Engineer: The target is an HMA domain-containing protein from Bacteroidota: MCSNSINKSLKSIDFVDNVKPNIKTSTFEITFKPSAKVDFDQLKKKVEDAGFTVANFVAAINFNNIQAKTSQPVKVGDKTFYILNARDQNLNGNTEVRIVNKGFVSGKESKKITLATTSPARGVYNVTI

The starting antibody Fv, numbered sequentially along each chain, is: VH: QVQLQESGAEVMKPGASVKISCKATGYTFTDYIIEWMKQRPGGGLEYIGEIDPEDGDIYYNEKFKGKATFTADTSSNTAYMQLSSLTSEDSAVYYCARSQEGLNYWGQGTTLTVSS VL: DIELTQSPATLSVTPGDSVSLSCRASQSVSYSFHWYQQKSHEPPRLLIKYIRGLASGIPSRFSGSGSGTDFTLSINSVETEDFGMYFCGQLHGDLWTFGGGTKLEIK

The two are predicted to dock like this:
């Protein structure tokens, strides 16, 4: 299956700076324009518009000395995160989070995960770290 | 109270077949996938495969294709695993587990002994 | 297939000691990495979900850490009920794989 349609769809987004495909892993590494407001749901939609589904969505989030607790909201910029596997811990600096909302993981995997909120508003994400 | 109740211990001869049951109570059976595991004496766990009772979707670990067969009966809330052409290598404890948050509920185990 | 290698095979300790158990993966593991306790004649019991999350009903003396290929289960001040077998397990695609286990025994 050609990855070119996904690459083109992602590059059409105004906050996207670069898209680096990795054919070996079937993944796309996306970098964003400086100070852009990134919309993860738009990224997902562009993959879907190209005729594919998202199975693994990882984002690097810069936390600024945030105290995280299991399934309690953490706000970073215009986004809210429910960290499903947090223990009472401090988050500071860049941390990779995996988005596990419905539509960001496969249907089978979604069935195996208990979410903190099941119908989140835009900009609200269930994640694992 | 979520519970997975497996069928009782079995003693079988080589070449026979056995069917192990896993009855689910305390939750909606069709909402969750059932995983099957094997554990030999003193050994670690081996994954056999899974069944989704909602639509009957099945995955078998390649090592167990042709050995294990899964079914589910939604009228009795029971998952089944059949093991065919038994050999001494099939002697083990067999577990079913509910696939949620890293296998959070397990059956009590079914001991299978295959001896000539 | 991701192979999980646990070390040490056996760990002998006195109640009150703090211990760490290691699990190393043959390739990078996602968030679906978990720790289980198994006592004699019992099924495994989920201890730690998703690398570091405490499972329901598990005492806070248990903690998990790690990323990529190297993972650790820590028990702060081992209690007598903690002796038994400990396994790591991970899901990659449709396939679960498990470590060979570490036996925690009384010294």
């Amino acid at each position: 299956m050609c990855s070119n349609s996904i690459n083109k769809s992602l590059k059409s987004i105004d906050f996207v700076d670069n898209v680096k495909p990795n054919i070996k892993t079937s993944t796309f590494e996306i970098t964003f324009k400086p100070s852009a407001k990134v919309d993860f749901d738009q990224l997902k939609k562009k993959v879907e518009d190209a005729g594919f589904t998202v199975a693994n969505f990882v984002a690097a989030i810069n936390f600024n000395n945030i105290q995280a607790k299991t399934s309690q909201p953490v706000k970073v910029g215009d986004k809210t995160f429910y960290i499903l596997n947090a223990r009472d811990q401090n988050l500071n600096g860049n941390t990779e989070v995996r988005i596990v909302n419905k539509g960001f993981v496969s249907g089978k995997e979604s069935k195996k995960i208990t979410l903190a909120t099941t119908s989140p508003a835009r900009g609200v994400y269930n994640v694992t770290i | 109270q979520v519970q997975l109740q497996e069928s009782g211990a079995e003693v079988m001869k080589p070449g026979a077949s056995v069917k192990i049951s896993c009855k689910a109570t305390g939750y909606t059976f069709t909402d969750y996938i059932i995983e099957w595991m094997k554990q030999r004496p003193g050994g670690g766990l081996e994954y056999i495969g899974e069944i989704d009772p909602e639509d009957g979707d099945i995955y078998y670990n390649e090592k167990f294709k042709g050995k294990a067969t899964f079914t589910a009966d939604t009228s009795s809330n029971t998952a089944y695993m059949q093991l065919s052409s038994l050999t001494s290598e099939d002697s083990a404890v067999y577990y079913c587990a509910r696939s949620q948050e890293g296998l959070n509920y397990w059956g009590q185990g079914t001991t299978l002994t295959v001896s000539s | 297939d991701i192979e999980l290698t646990q070390s040490p095979a056996t760990l002998s300790v006195t109640p009150g000691d703090s211990v760490s158990l290691s699990c190393r993966a043959s390739q990078s593991v996602s968030y679906s990495f978990h720790w289980y306790q198994q006592k004699s004649h019992e099924p495994p019991r989920l201890l730690i979900k998703y690398i570091r999350g405490l499972a329901s009903g598990i005492p806070s003396r248990f903690s998990g850490s790690g990323s990529g290929t190297d993972f650790t289960l820590s028990i702060n001040s081992v209690e007598t009920e903690d002796f038994g077998m400990y396994f790591c397990g991970q899901l990659h695609g449709d396939l679960w794989t498990f470590g060979g286990g570490t036996k925690l025994e009384i010294k």

Analyst: All structures and outcomes here are computed, not measured by experiment.

Engineer: Classify the effect of VL Y50F with VL G53L on binding.

Analyst: Greatly decreased, by prediction. In CDR-L2, Y50 hydrogen-bonds through its backbone to target N85, while F50 lies against L84, T114 and L115 instead. L53 reaches target S71, and VL Y31 loses target R98. Neither substitution can be blamed separately.

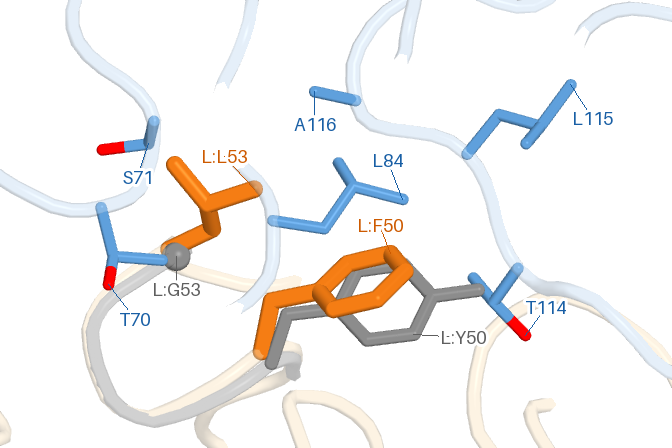
VL Y50F and G53L near target S71, L84, T114 and L115, with old side chains gray, new ones orange and target residues blue. In every panel, a dashed line is a polar contact in that particular model; the text goes by what most predictions agree on, which may be fewer bonds.

Engineer: Categorise VH S99I with VL L91G.

Analyst: Strongly affinity-reducing in the model. CDR-H3 residue 99 still meets target K112, while glycine in CDR-L3 gives up a faint contact with it. Salt bridges to target K108 move from VH E50 and VL D94 to VH D52 and D55. Added bulk or a new cavity could be responsible.

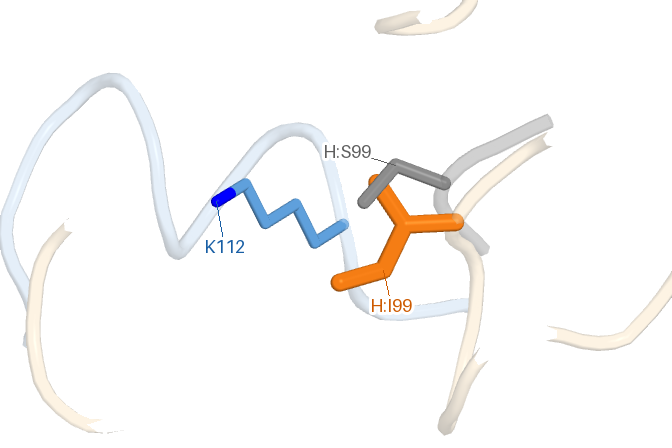
VH S99I beside target K112.

Engineer: Any binding penalty or bonus from VH Y32F?

Analyst: Neither is predicted. Both rings only graze target K111 from CDR-H1, so the hydroxyl seems dispensable. The template stays.

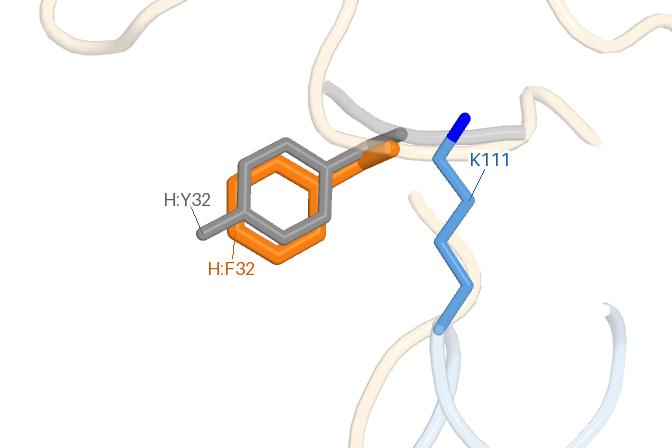
VH Y32F beside target K111.

Engineer: How would binding shift with VH D31T and VL R52I?

Analyst: It is expected to weaken sharply. VH residue 31 stays marginal to target K111 but loses a complementary charge. In CDR-L2, I52 touches target N85 and I129 but cannot make arginine's hydrogen bond to the I129 backbone. Either loss may matter.

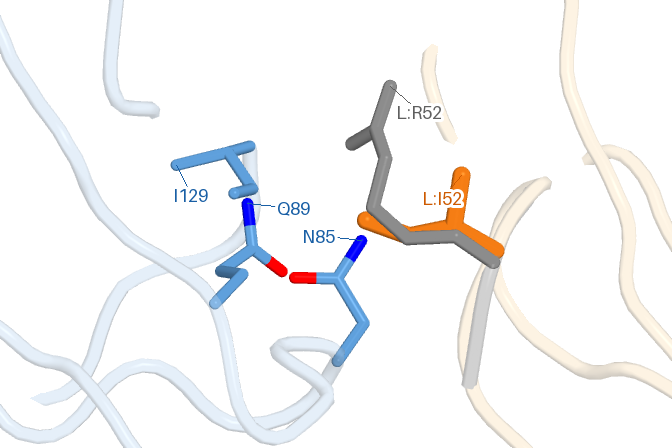
VL R52I with target N85, Q89 and I129.

Engineer: VH S99H: good idea or bad idea for binding?

Analyst: Bad idea; predicted binding drops. Histidine meets target K112 just as serine does, so the contacts don't explain it. Together with the isoleucine design, it suggests limited room here.

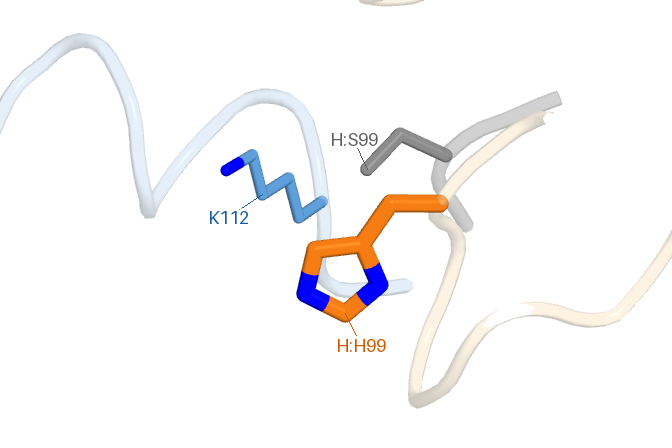
VH S99H beside target K112.

Engineer: Determine whether binding rises after VL R52Y.

Analyst: Yes, it rises in the prediction, and this becomes the template. Tyrosine trades the hydrogen bond to target I129 for contact along the N85, A86 and R87 loop. VL Y31 gains N85 and VL Y50 gains L84, although hydrogen bonds to target R98 and T114 disappear. A broad, neutral ring plausibly suits a loop bearing its own arginine.

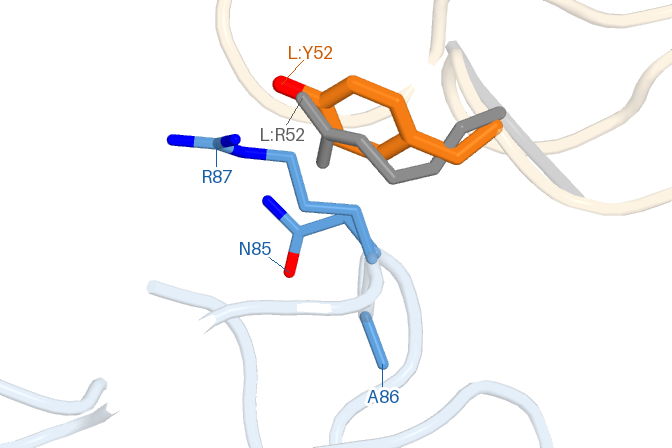
VL R52Y with target N85, A86 and R87.

Engineer: Classify the effect of VH D57Y with VL Y52R.

Analyst: Decreased, as modelled. In CDR-H2, Y57 rests against target K108 where aspartate forms a salt bridge. R52 recovers the I129 hydrogen bond but leaves A86 and R87, and the pose shifts. Undoing the tyrosine could explain the drop, so the cost of D57Y is unclear.

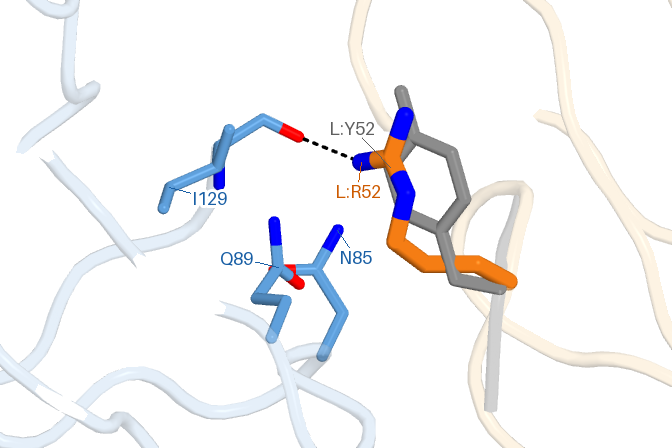
VL Y52R with target N85, Q89 and I129.

Engineer: Categorise VL G53L by itself.

Analyst: Strongly affinity-reducing, by prediction. The template's glycine has no stable target contact, and with leucine the complex cannot be placed reliably, so contacts offer no explanation.

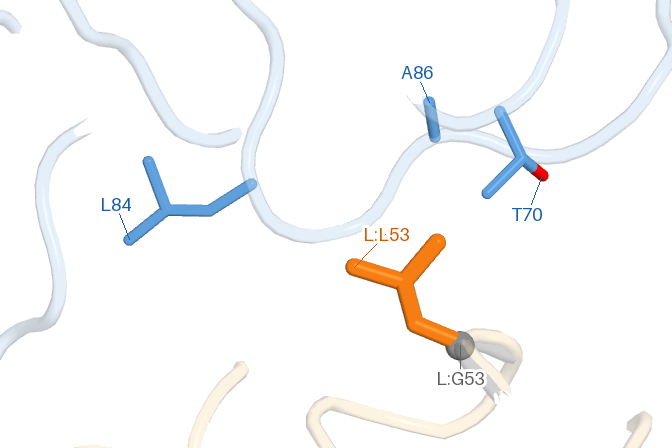
VL G53L overlaid on the template's pose, near target T70, L84 and A86.

Engineer: Any penalty or bonus from VL Y31L?

Analyst: A large predicted penalty. In CDR-L1, Y31 touches target N85, I113 and T128 and hydrogen-bonds to E109. Leucine meets only T128 and I129. The position probably needs more reach or a polar tip.

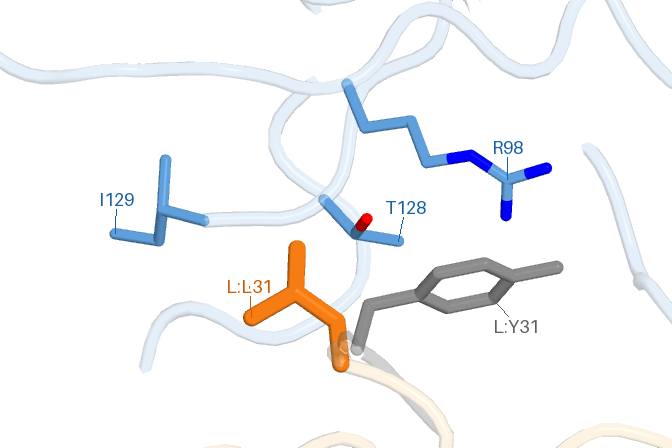
VL Y31L with target R98, T128 and I129.

Engineer: How would binding shift with VL Y31R and VL G53L?

Analyst: It is predicted to strengthen, and both substitutions enter the template. R31 gives up tyrosine's bond to E109 for one to the backbone of target E96, on a strand, and lies against R98, T128 and I129. L53 now meets target N85, and VL Y50 regains its backbone bond there. Since G53L alone fares badly on the same template, arginine appears to make leucine workable, though Y31R alone is untested.

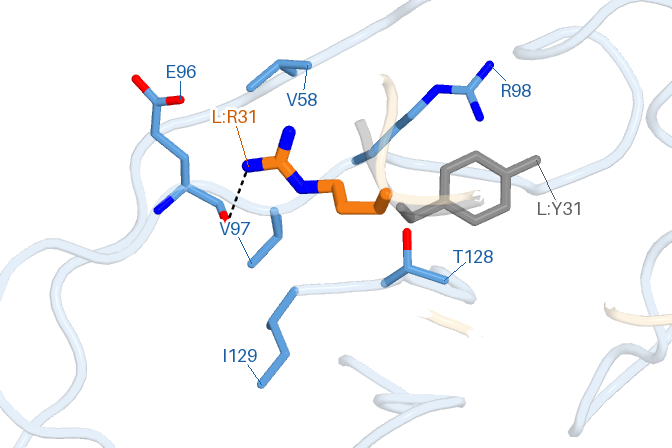
VL Y31R with target E96, R98, T128 and I129.

Engineer: VH D52N: good idea or bad idea?

Analyst: Bad idea; computed affinity falls steeply. This CDR-H2 aspartate forms a salt bridge with target K111. Asparagine, nearly the same shape, keeps the contact and a hydrogen bond, which points to the negative charge as what matters.

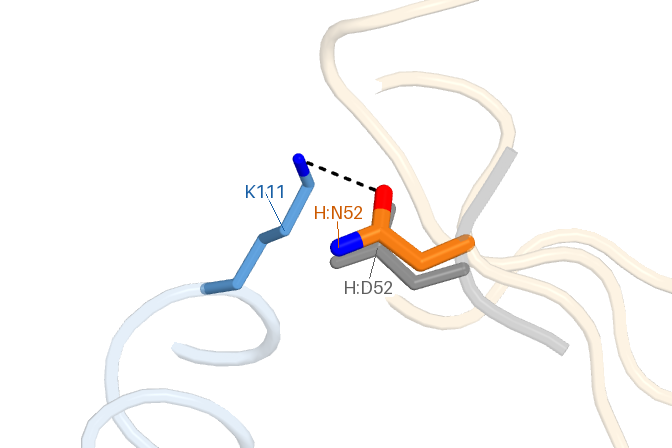
VH D52N beside target K111.

Engineer: Determine whether binding rises after VH Y32F on the current template.

Analyst: No, predicted binding stays about flat. The ring again only brushes target K111. A backbone hydrogen bond appears from VL S30 to target R98 without evident benefit, and we keep tyrosine.

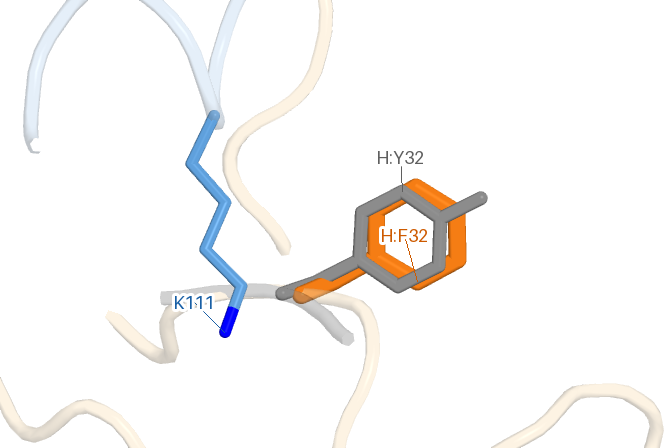
VH Y32F on the current template, beside target K111.

Engineer: Classify the effect of VH E101R.

Analyst: Greatly decreased in the model. In CDR-H3, E101 pairs backbone to backbone with target K112 and touches T114. Arginine yields no dependable pose. A positive charge beside the lysine-rich helix may be repelled.

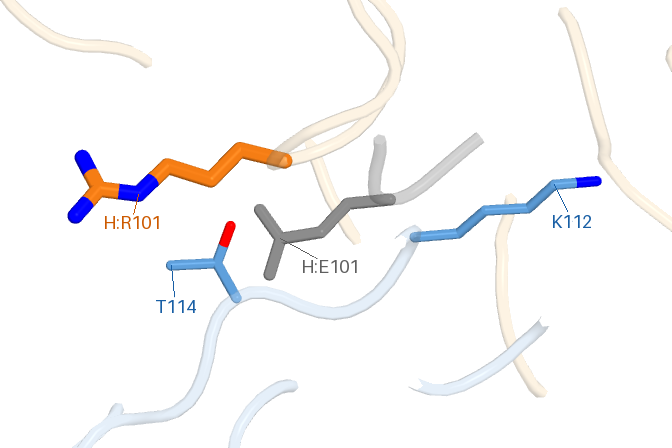
VH E101R near target K112 and T114.

Engineer: Categorise VH E101D.

Analyst: Affinity-enhancing, as computed, and it joins the template. Aspartate keeps the K112 backbone bond, adds contact with target I113, and hydrogen-bonds to both the backbone and side chain of T114. VH Q100 also gains K112, while VL R31 loses R98. The shorter side chain seems to hold the same charge at a better distance from this loop.

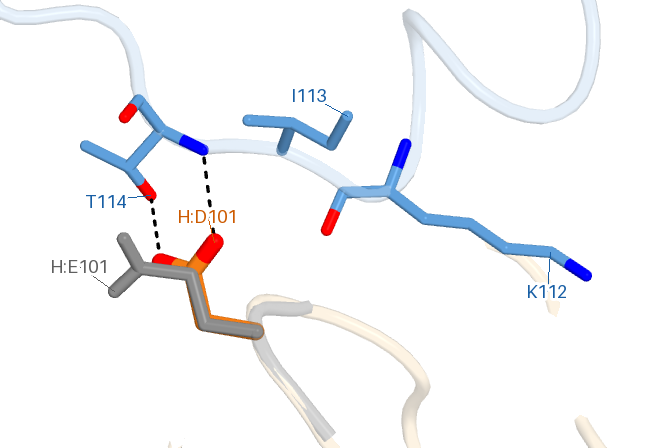
VH E101D with target K112, I113 and T114.

Engineer: Which design is best overall?

Analyst: The one carrying VH E101D with VL Y31R, R52Y and G53L, which has a confidently modelled interface and is predicted to bind far better than the start: VH: QVQLQESGAEVMKPGASVKISCKATGYTFTDYIIEWMKQRPGGGLEYIGEIDPEDGDIYYNEKFKGKATFTADTSSNTAYMQLSSLTSEDSAVYYCARSQDGLNYWGQGTTLTVSS VL: DIELTQSPATLSVTPGDSVSLSCRASQSVSRSFHWYQQKSHEPPRLLIKYIYLLASGIPSRFSGSGSGTDFTLSINSVETEDFGMYFCGQLHGDLWTFGGGTKLEIK

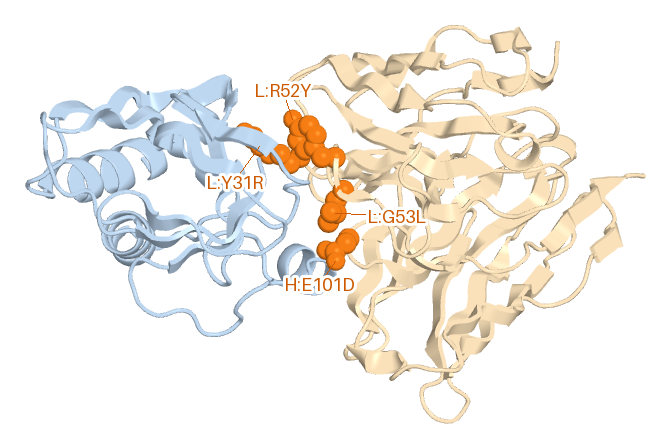
The final complex, with the target pale blue, the binder pale orange and side chains that differ from the start as orange spheres.

Engineer: What does this target want from a binder?

Analyst: The predictions favor acidic side chains around its helical lysines: VH E50, VH D57 and VL D94 at K108, VH D52 and E54 at K111, and VH E35 and E50 at K112. Of these, only D52 is tested alone. They also favor a short acid at VH 101 for target T114, and a small serine at VH 99.

On VL, they favor arginine at 31, reaching the target's E96 backbone, together with leucine at 53 against T70 and N85. Tyrosine is preferred at 52, where it ends up against target I129, while Y50 holds N85 and the framework backbone at S60 and F62 holds R87. VH 32 accepts either tyrosine or phenylalanine.

They argue against neutralising VH D52, enlarging VH S99, arginine at VH 101, leucine at VL 31, and VL L53 without R31.